Tuning a nanobody against the toxin YoeB

YoeB is the toxin of a bacterial toxin-antitoxin pair, and the target here is a version from the Patescibacteria group. The site spans two helices and a neighboring strand, with hydrophobic side chains flanked by charged ones.

Target sequence: MMKIFLHPRFVKESDKLPKRIRTKLAFLLEVLAQNPFNDLLHTKKLAGDAAGFLSFRVTRDWRVIFYFQGKDTIEVLKVAHRKDVYK

The binder is a nanobody of 121 residues, with this starting sequence: QVQLVETGGGLVQPGGSLRLSCTASGFIKFLLVMNWVRQAPGKGLEWLSGIFWETGRTYYADSVKGRFTISRDNAKNTLYLQMNSLQPDDTAVYFCARGYAIGSGGGLDYWGQGTQVTVSS

Predicted complex (target, then binder):
Amino acid sequence: MMKIFLHPRFVKESDKLPKRIRTKLAFLLEVLAQNPFNDLLHTKKLAGDAAGFLSFRVTRDWRVIFYFQGKDTIEVLKVAHRKDVYK
Amino acid sequence: QVQLVETGGGLVQPGGSLRLSCTASGFIKFLLVMNWVRQAPGKGLEWLSGIFWETGRTYYADSVKGRFTISRDNAKNTLYLQMNSLQPDDTAVYFCARGYAIGSGGGLDYWGQGTQVTVSS
Repeated sequence: MMKIFLHPRFVKESDKLPKRIRTKLAFLLEVLAQNPFNDLLHTKKLAGDAAGFLSFRVTRDWRVIFYFQGKDTIEVLKVAHRKDVYK
Repeated sequence: QVQLVETGGGLVQPGGSLRLSCTASGFIKFLLVMNWVRQAPGKGLEWLSGIFWETGRTYYADSVKGRFTISRDNAKNTLYLQMNSLQPDDTAVYFCARGYAIGSGGGLDYWGQGTQVTVSS
């Protein structure tokens, strides 16, 4: 099981999302803690200026950006619309 | 304006039970993790348990699994720790604390004042 740290920016941004999206996000964060490459997450490595970061999918339009901080720890940085992932 | 107040500490005999409460004001937010941490006399801080407030998912340190149960009451903004089979080594000040870390006791940014639990004959 991974240790998941939620960055204050991510907490603030996700609090503004619709309730249905927030409910799914909370469930997927538990999935991430169990296995960050679980098929439900559709985890992707990011390229270019975002190299070293990964994303998982909450809905078709919403992504969560994270990275591995050592072997057993993840830091979750932000939630972004799929158009804004590389911004 | 976040306030955390622990209650329910006291003196118990070995093998006894206590239920700690932590009443919170000014903060129930999405993705919150609430935690219990203790500090025995002359020792460092020991994380015991956490609960992911949104889902109710619970996490425990190995030292207290099976003896301690964390829970919460959303309507009362209250966190609980049920402690069973208490032993002298459980003697400590017990704190509730908030954080934003799932699966571990990291990231604790606000603490209550603590409540004393003493396990002795």

Residues are numbered sequentially along each chain, not by an antibody scheme. At the start, the nanobody's first binding loop, CDR1, lies against both target helices, CDR2 sits by target Ala26 and Glu30, and CDR3 runs along the target strand from Ile4 to Leu6.

All structures and binding effects here come from computation, not measurement. Each variant is built on and compared with the template, meaning the best design so far.

1. Predicted affinity for F52R/S104I/G106A is severely compromised. In the template, CDR2's Phe52 rests on target Ala26 and Glu30, while CDR3's Ser104 meets target Lys3 and Gly106 grazes target Phe5. The variant has no reliable bound structure and is dropped. Replacing a packed ring with a charged side chain is a plausible cause, but the three effects cannot be separated.

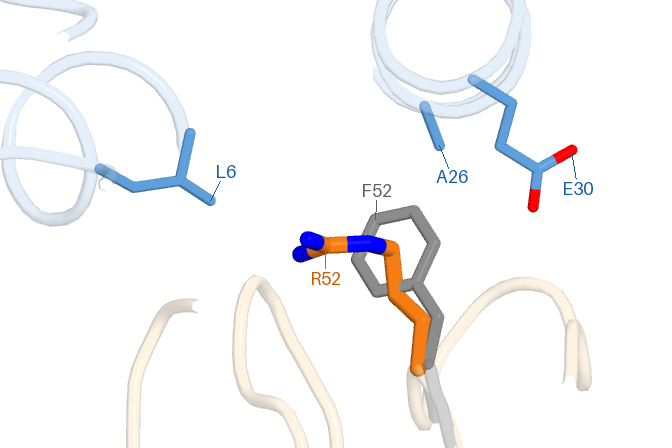
F52R, laid onto the template's pose, is shown with target Leu6, Ala26 and Glu30, with the old side chain gray, the new one orange and target residues blue. Each close-up shows one of several predicted models, with close polar atoms joined by dashes; a bond that most other predictions lack is treated as absent in the text.

2. If F30W/A101K/I102F is made, the nanobody is expected to bind far worse. Phe30 in CDR1 normally lies against target Ser14, Arg22 and Ala26, while Ala101 and Ile102 in CDR3 cover target Phe5 and Ile4, respectively. All three replacements are larger, so crowding may be why no convincing complex emerges. The template stays.

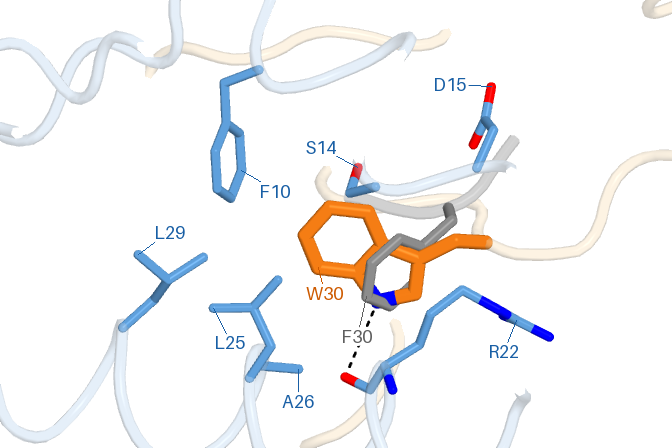
F30W is shown among target residues including Ser14, Asp15, Arg22 and Ala26.

3. In terms of predicted binding, R57S is an improvement over the template. Arg57 in CDR2 leans on target Glu30 without forming a salt bridge, despite their opposite charges. Serine forms a hydrogen bond to that glutamate, and binder Tyr59 gains one too. The short side chain probably lets both hydroxyls approach the carboxylate. R57S is carried forward.

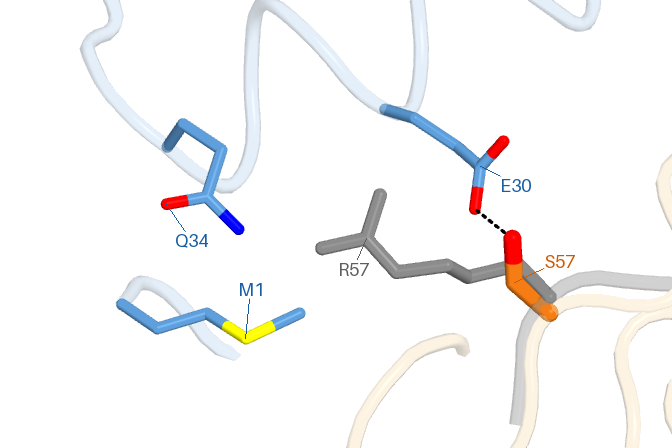
R57S is shown with target Met1, Glu30 and Gln34.

4. The interface with Y59N is likely far worse than the template's. Tyr59 in CDR2 touches target Met1 as well as bonding to target Glu30. Asparagine can also donate hydrogen bonds, but may be too short to reach. The variant cannot be placed on the target with confidence, and tyrosine stays.

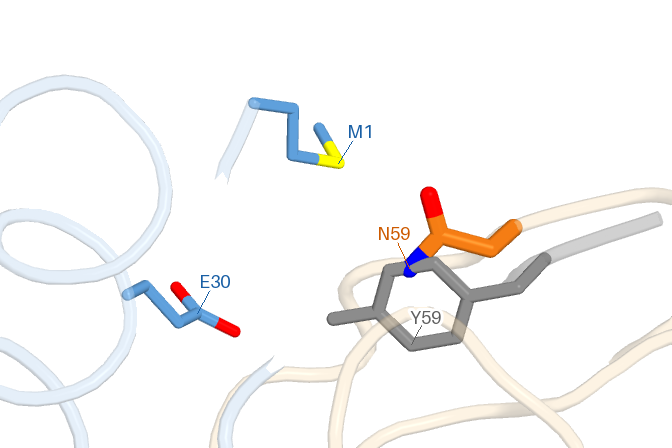
Y59N is shown with target Met1 and Glu30.

5. With I102M in place, the nanobody is predicted to bind much more loosely. Binder Ile102 packs against target Ile4 and shares a backbone hydrogen bond with it. Methionine is also hydrophobic, yet yields no dependable pose. Isoleucine is retained, and its stiffer, branched shape may be better at holding CDR3 against the strand.

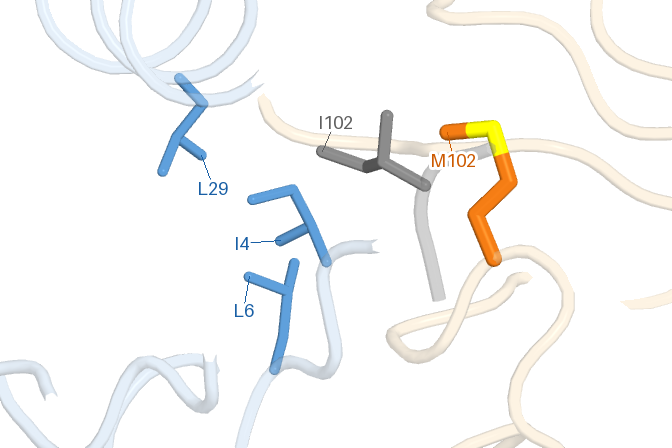
I102M is shown with target Ile4, Leu6 and Leu29.

6. Computed affinity for T55K falls sharply. Thr55 in CDR2 both touches target Glu30 and hydrogen-bonds to it. Lysine offers a complementary charge, but no credible complex results, suggesting that a short hydroxyl side chain fits here better than a long positive one. Threonine stays.

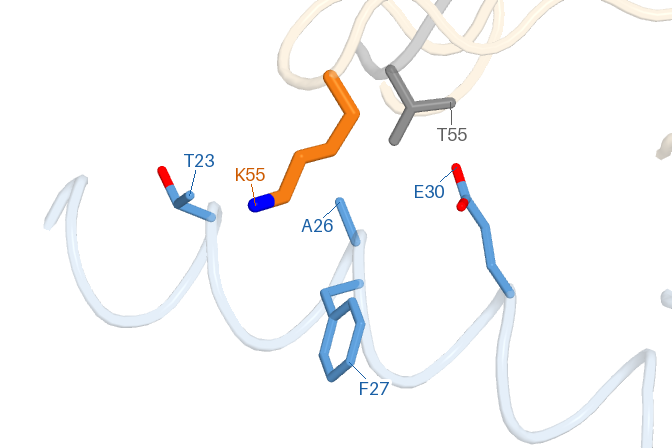
T55K is shown with target Thr23, Ala26, Phe27 and Glu30.

7. If E54Y is made, binding is expected to be far worse. Glu54 in CDR2 sits against target Ala26, on the face of a helix where a bulky ring may have too little room. The variant's placement is too uncertain to confirm this, and it is set aside.

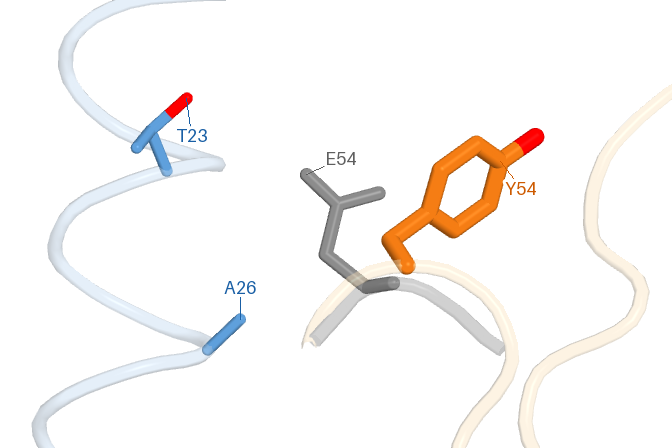
E54Y, laid onto the template's pose, is shown with target Thr23 and Ala26.

8. For modelled binding, F52S/S57N/Y100D is a large step backward. It removes the Phe52 ring from CDR2 and replaces the serine bonded to target Glu30. It also puts a charge in place of CDR3's Tyr100, which covers target Val11 and pairs with the backbone of target Leu6. Lost aromatic packing could explain the lack of a trustworthy pose, though no single substitution can be blamed. None is kept.

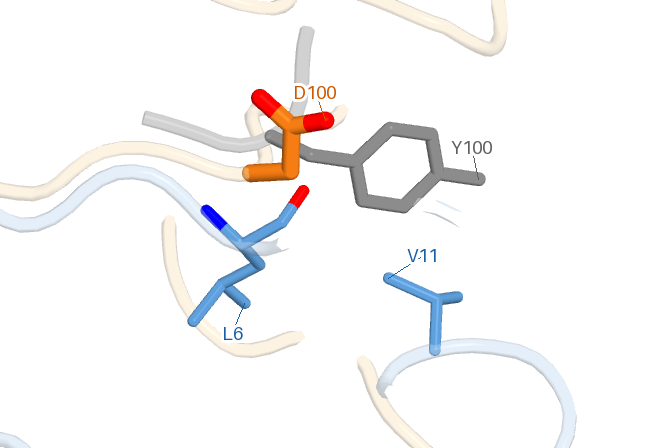
Y100D is shown with target Leu6 and Val11.

9. The predicted interface for L31K is much poorer than the template's. Leu31 in CDR1 nestles against target Leu6 and Phe10. Burying a charge in this hydrophobic patch is probably costly, and the variant finds no well-defined position on the target. Leucine stays.

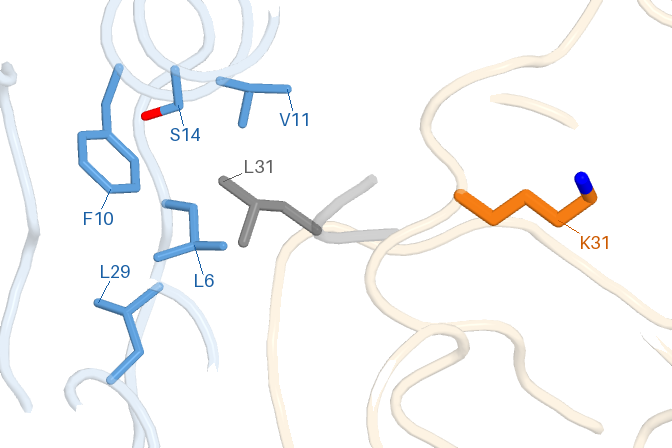
L31K, laid onto the template's pose, is shown with target residues including Leu6, Phe10 and Val11.

10. With K29S in place, the nanobody is predicted to bind more tightly. Lys29 in CDR1 makes no lasting contact, whereas serine hydrogen-bonds to target Asp15. As at binder position 57, a small hydroxyl seems to serve an acidic partner better than a flexible positive side chain does. K29S joins the template.

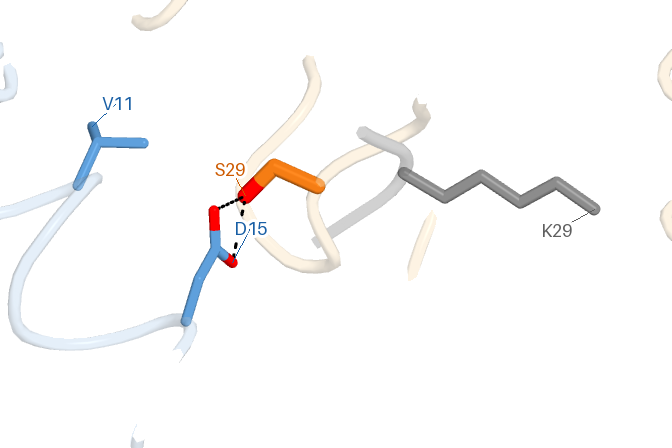
K29S is shown with target Val11 and Asp15.

11. Predicted affinity for Y100M is reduced. In the current template, binder Tyr100 packs against target Leu6 and Val11. Methionine keeps the backbone hydrogen bond and the Val11 contact but loses the packing on Leu6. A new contact between binder Ile102 and target Leu29 apparently does not make up for the broad ring, so tyrosine stays.

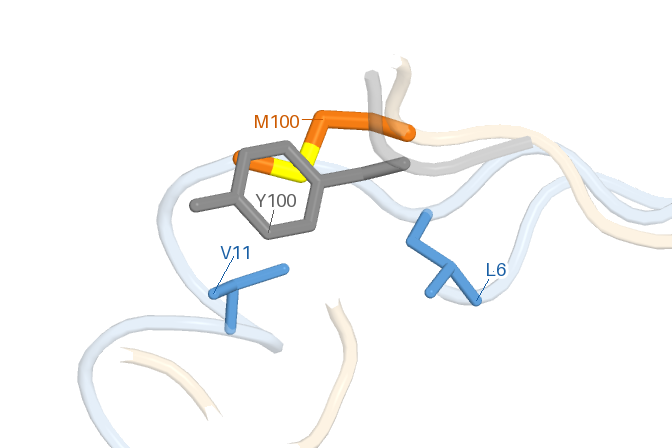
Y100M is shown with target Leu6 and Val11.

12. If F52T/A101S/I102L is made, the nanobody is expected to bind far worse. Its Ser101 and Leu102 preserve the strand contacts, and Leu102 also reaches target Leu29. In CDR2, however, Thr52 only brushes target Glu30, Glu54 leaves target Ala26, and the Thr55 packing and Tyr59 hydrogen bond to Glu30 both disappear. This hints that Phe52 supports its neighbors, although its substitution is not tested alone. The template is unchanged.

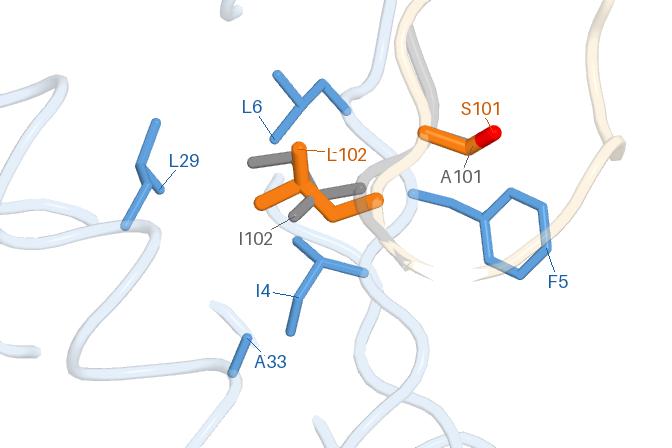
I102L and A101S are shown with target Ile4, Phe5, Leu6, Leu29 and Ala33.

13. In terms of computed binding, S57E is a major setback. Binder Ser57's hydrogen bond to target Glu30 gives way to two negative side chains in close contact. Repulsion is the likely explanation, and serine stays.

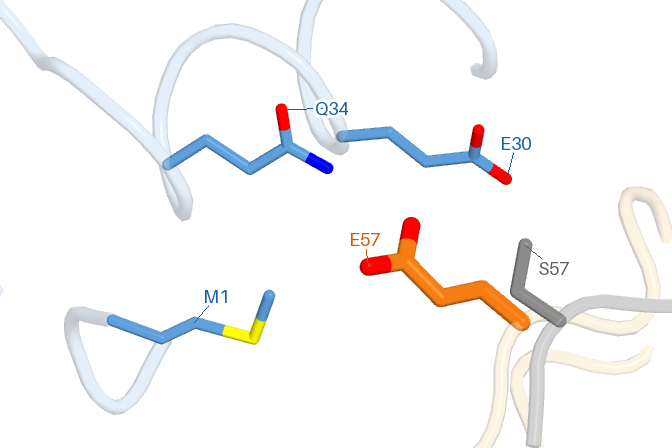
S57E is shown with target Met1, Glu30 and Gln34.

14. The interface with E54S is likely about as good as the template's. Serine gives up most of the glutamate's contact with target Ala26. Meanwhile, binder Leu31 trades target Leu6 for Ala26 and Leu29, and binder Tyr100 picks up target Pro8. Glu54 therefore looks dispensable, but with no clear gain the template stays.

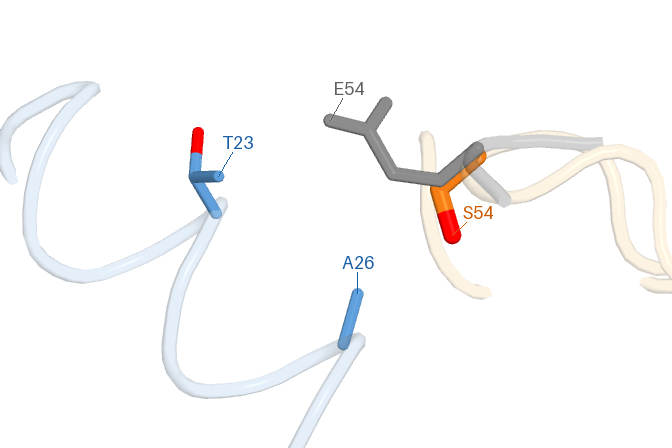
E54S is shown with target Thr23 and Ala26.

15. With F30R/Y100T/S104N in place, the nanobody is predicted to bind more loosely. Binder Phe30 spans target Ser14, Asp15, Arg22 and Ala26, whereas arginine meets only Arg22, a like charge. Binder Thr100 keeps the backbone bond without tyrosine's packing, Asn104 scarcely reaches target Lys3, and binder Leu31 shifts from target Leu6 and Val11 to Ser14, Arg22 and Leu25. Repulsion and lost packing may both contribute, and the variant is dropped.

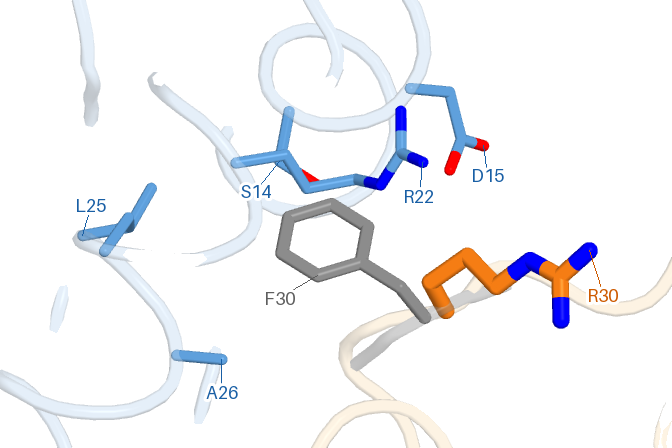
F30R is shown with target Ser14, Asp15, Arg22, Leu25 and Ala26.

16. Modelled affinity for F30Y/T55I/G106F is lower. Binder Tyr30 gains a backbone hydrogen bond to target Asp15 but loses target Ser14 and Ala26. Binder Ile55 preserves threonine's packing but has no hydroxyl to offer target Glu30. In CDR3, Phe106 takes over the contact with target Phe5 from Ala101, while CDR1's Leu31 shifts as in the previous variant. Together the losses seem to outweigh the gains, and none of the three is kept.

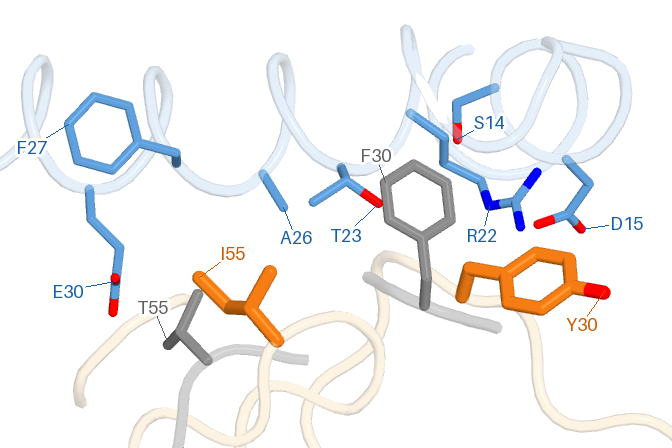
F30Y and T55I are shown with target residues including Asp15, Arg22, Ala26 and Glu30.

17. If S29Y is made, binding is expected to be worse. Tyrosine lies against target Val11 and Asp15 but loses serine's hydrogen bond, and binder Phe30 parts from target Ala26. Binder Leu31 and Ile102 gain hydrophobic contacts, yet the extra packing appears not to compensate. Serine stays.

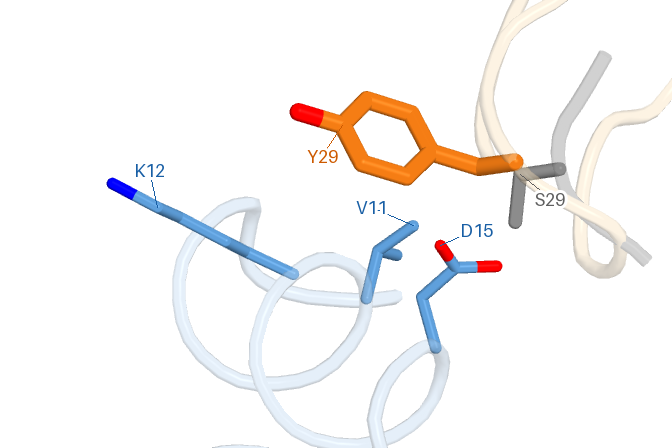
S29Y is shown with target Val11, Lys12 and Asp15.

18. For predicted binding, W53L is a step forward. Neither tryptophan nor leucine at this CDR2 position makes a persistent contact with the target, so the contacts do not explain the gain. An effect on loop shape is possible. W53L is carried forward.

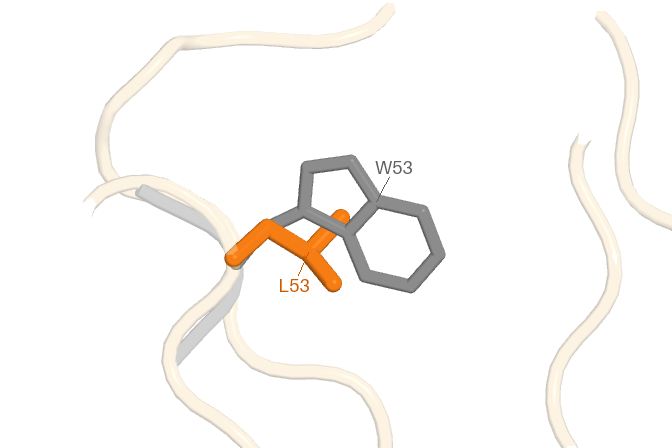
W53L is shown with no target residue close enough to be drawn.

19. The interface with L32A/E54G/S104G is likely better than the template's. Position 32 in CDR1 has no stable target contact before or after. Binder Gly54 keeps only a trace of the contact with target Ala26, and Gly104 lets go of target Lys3. Elsewhere, binder Phe27 now meets target Asp15, and binder Ile102 packs against target Leu6 as Tyr100 ceases to. Smaller residues may let the loops settle differently, but the credit belongs to the set. All three are kept.

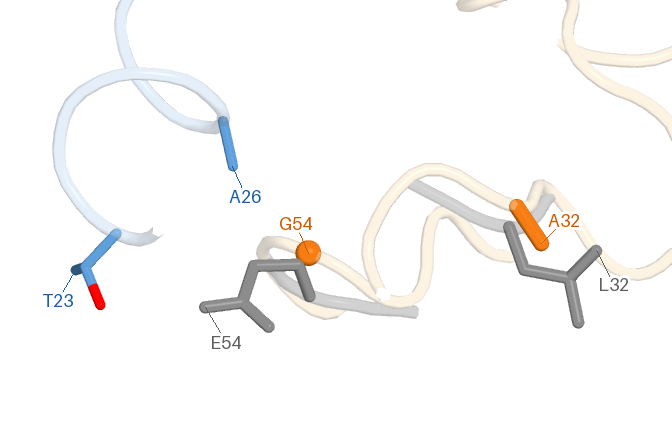
E54G and L32A are shown with target Thr23 and Ala26.

The best design overall carries K29S/L32A/W53L/E54G/R57S/S104G. It is predicted to bind far better than the starting nanobody, and its interface is modelled with confidence.

Final sequence: QVQLVETGGGLVQPGGSLRLSCTASGFISFLAVMNWVRQAPGKGLEWLSGIFLGTGSTYYADSVKGRFTISRDNAKNTLYLQMNSLQPDDTAVYFCARGYAIGGGGGLDYWGQGTQVTVSS

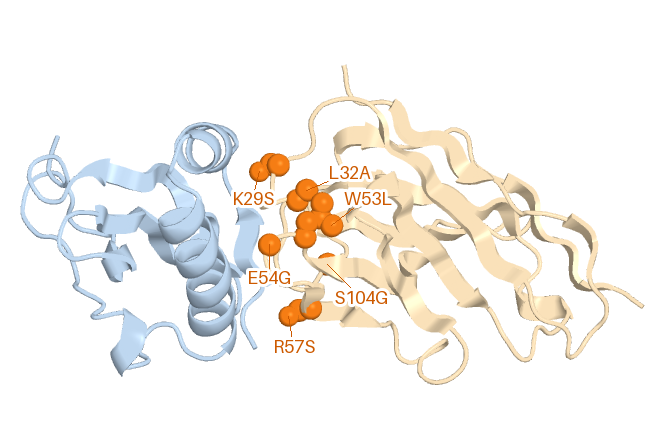
The final complex is shown with the target pale blue, the binder pale orange and the side chains that differ from the start as orange spheres.

Against this target, the predictions favor hydroxyl groups facing the acidic residues. Binder Ser29 serves target Asp15, while binder Thr55, Ser57 and Tyr59 converge on target Glu30. Reach seems to matter more than opposite charge, since lysine at binder position 29 or 55 and arginine at 57 all fare worse than a short hydroxyl side chain.

They also favor hydrophobic packing across the site. Binder Leu31 covers target Leu6, Phe10 and Val11, while binder Tyr100 and Ile102 combine packing with backbone hydrogen bonds to the strand. The rings of binder Phe30 and Phe52 and the small Ala101 look worth keeping too, though they are only changed in combinations. The preferred design has leucine at binder position 53 and small residues at 32, 54 and 104.

The choices to avoid in the binder, by these predictions, are a positive charge at 31, an acid at 57, a bulky ring at 29 or 54, a shortened side chain at 59, and flexible methionine in place of the ring at 100 or the branched side chain at 102.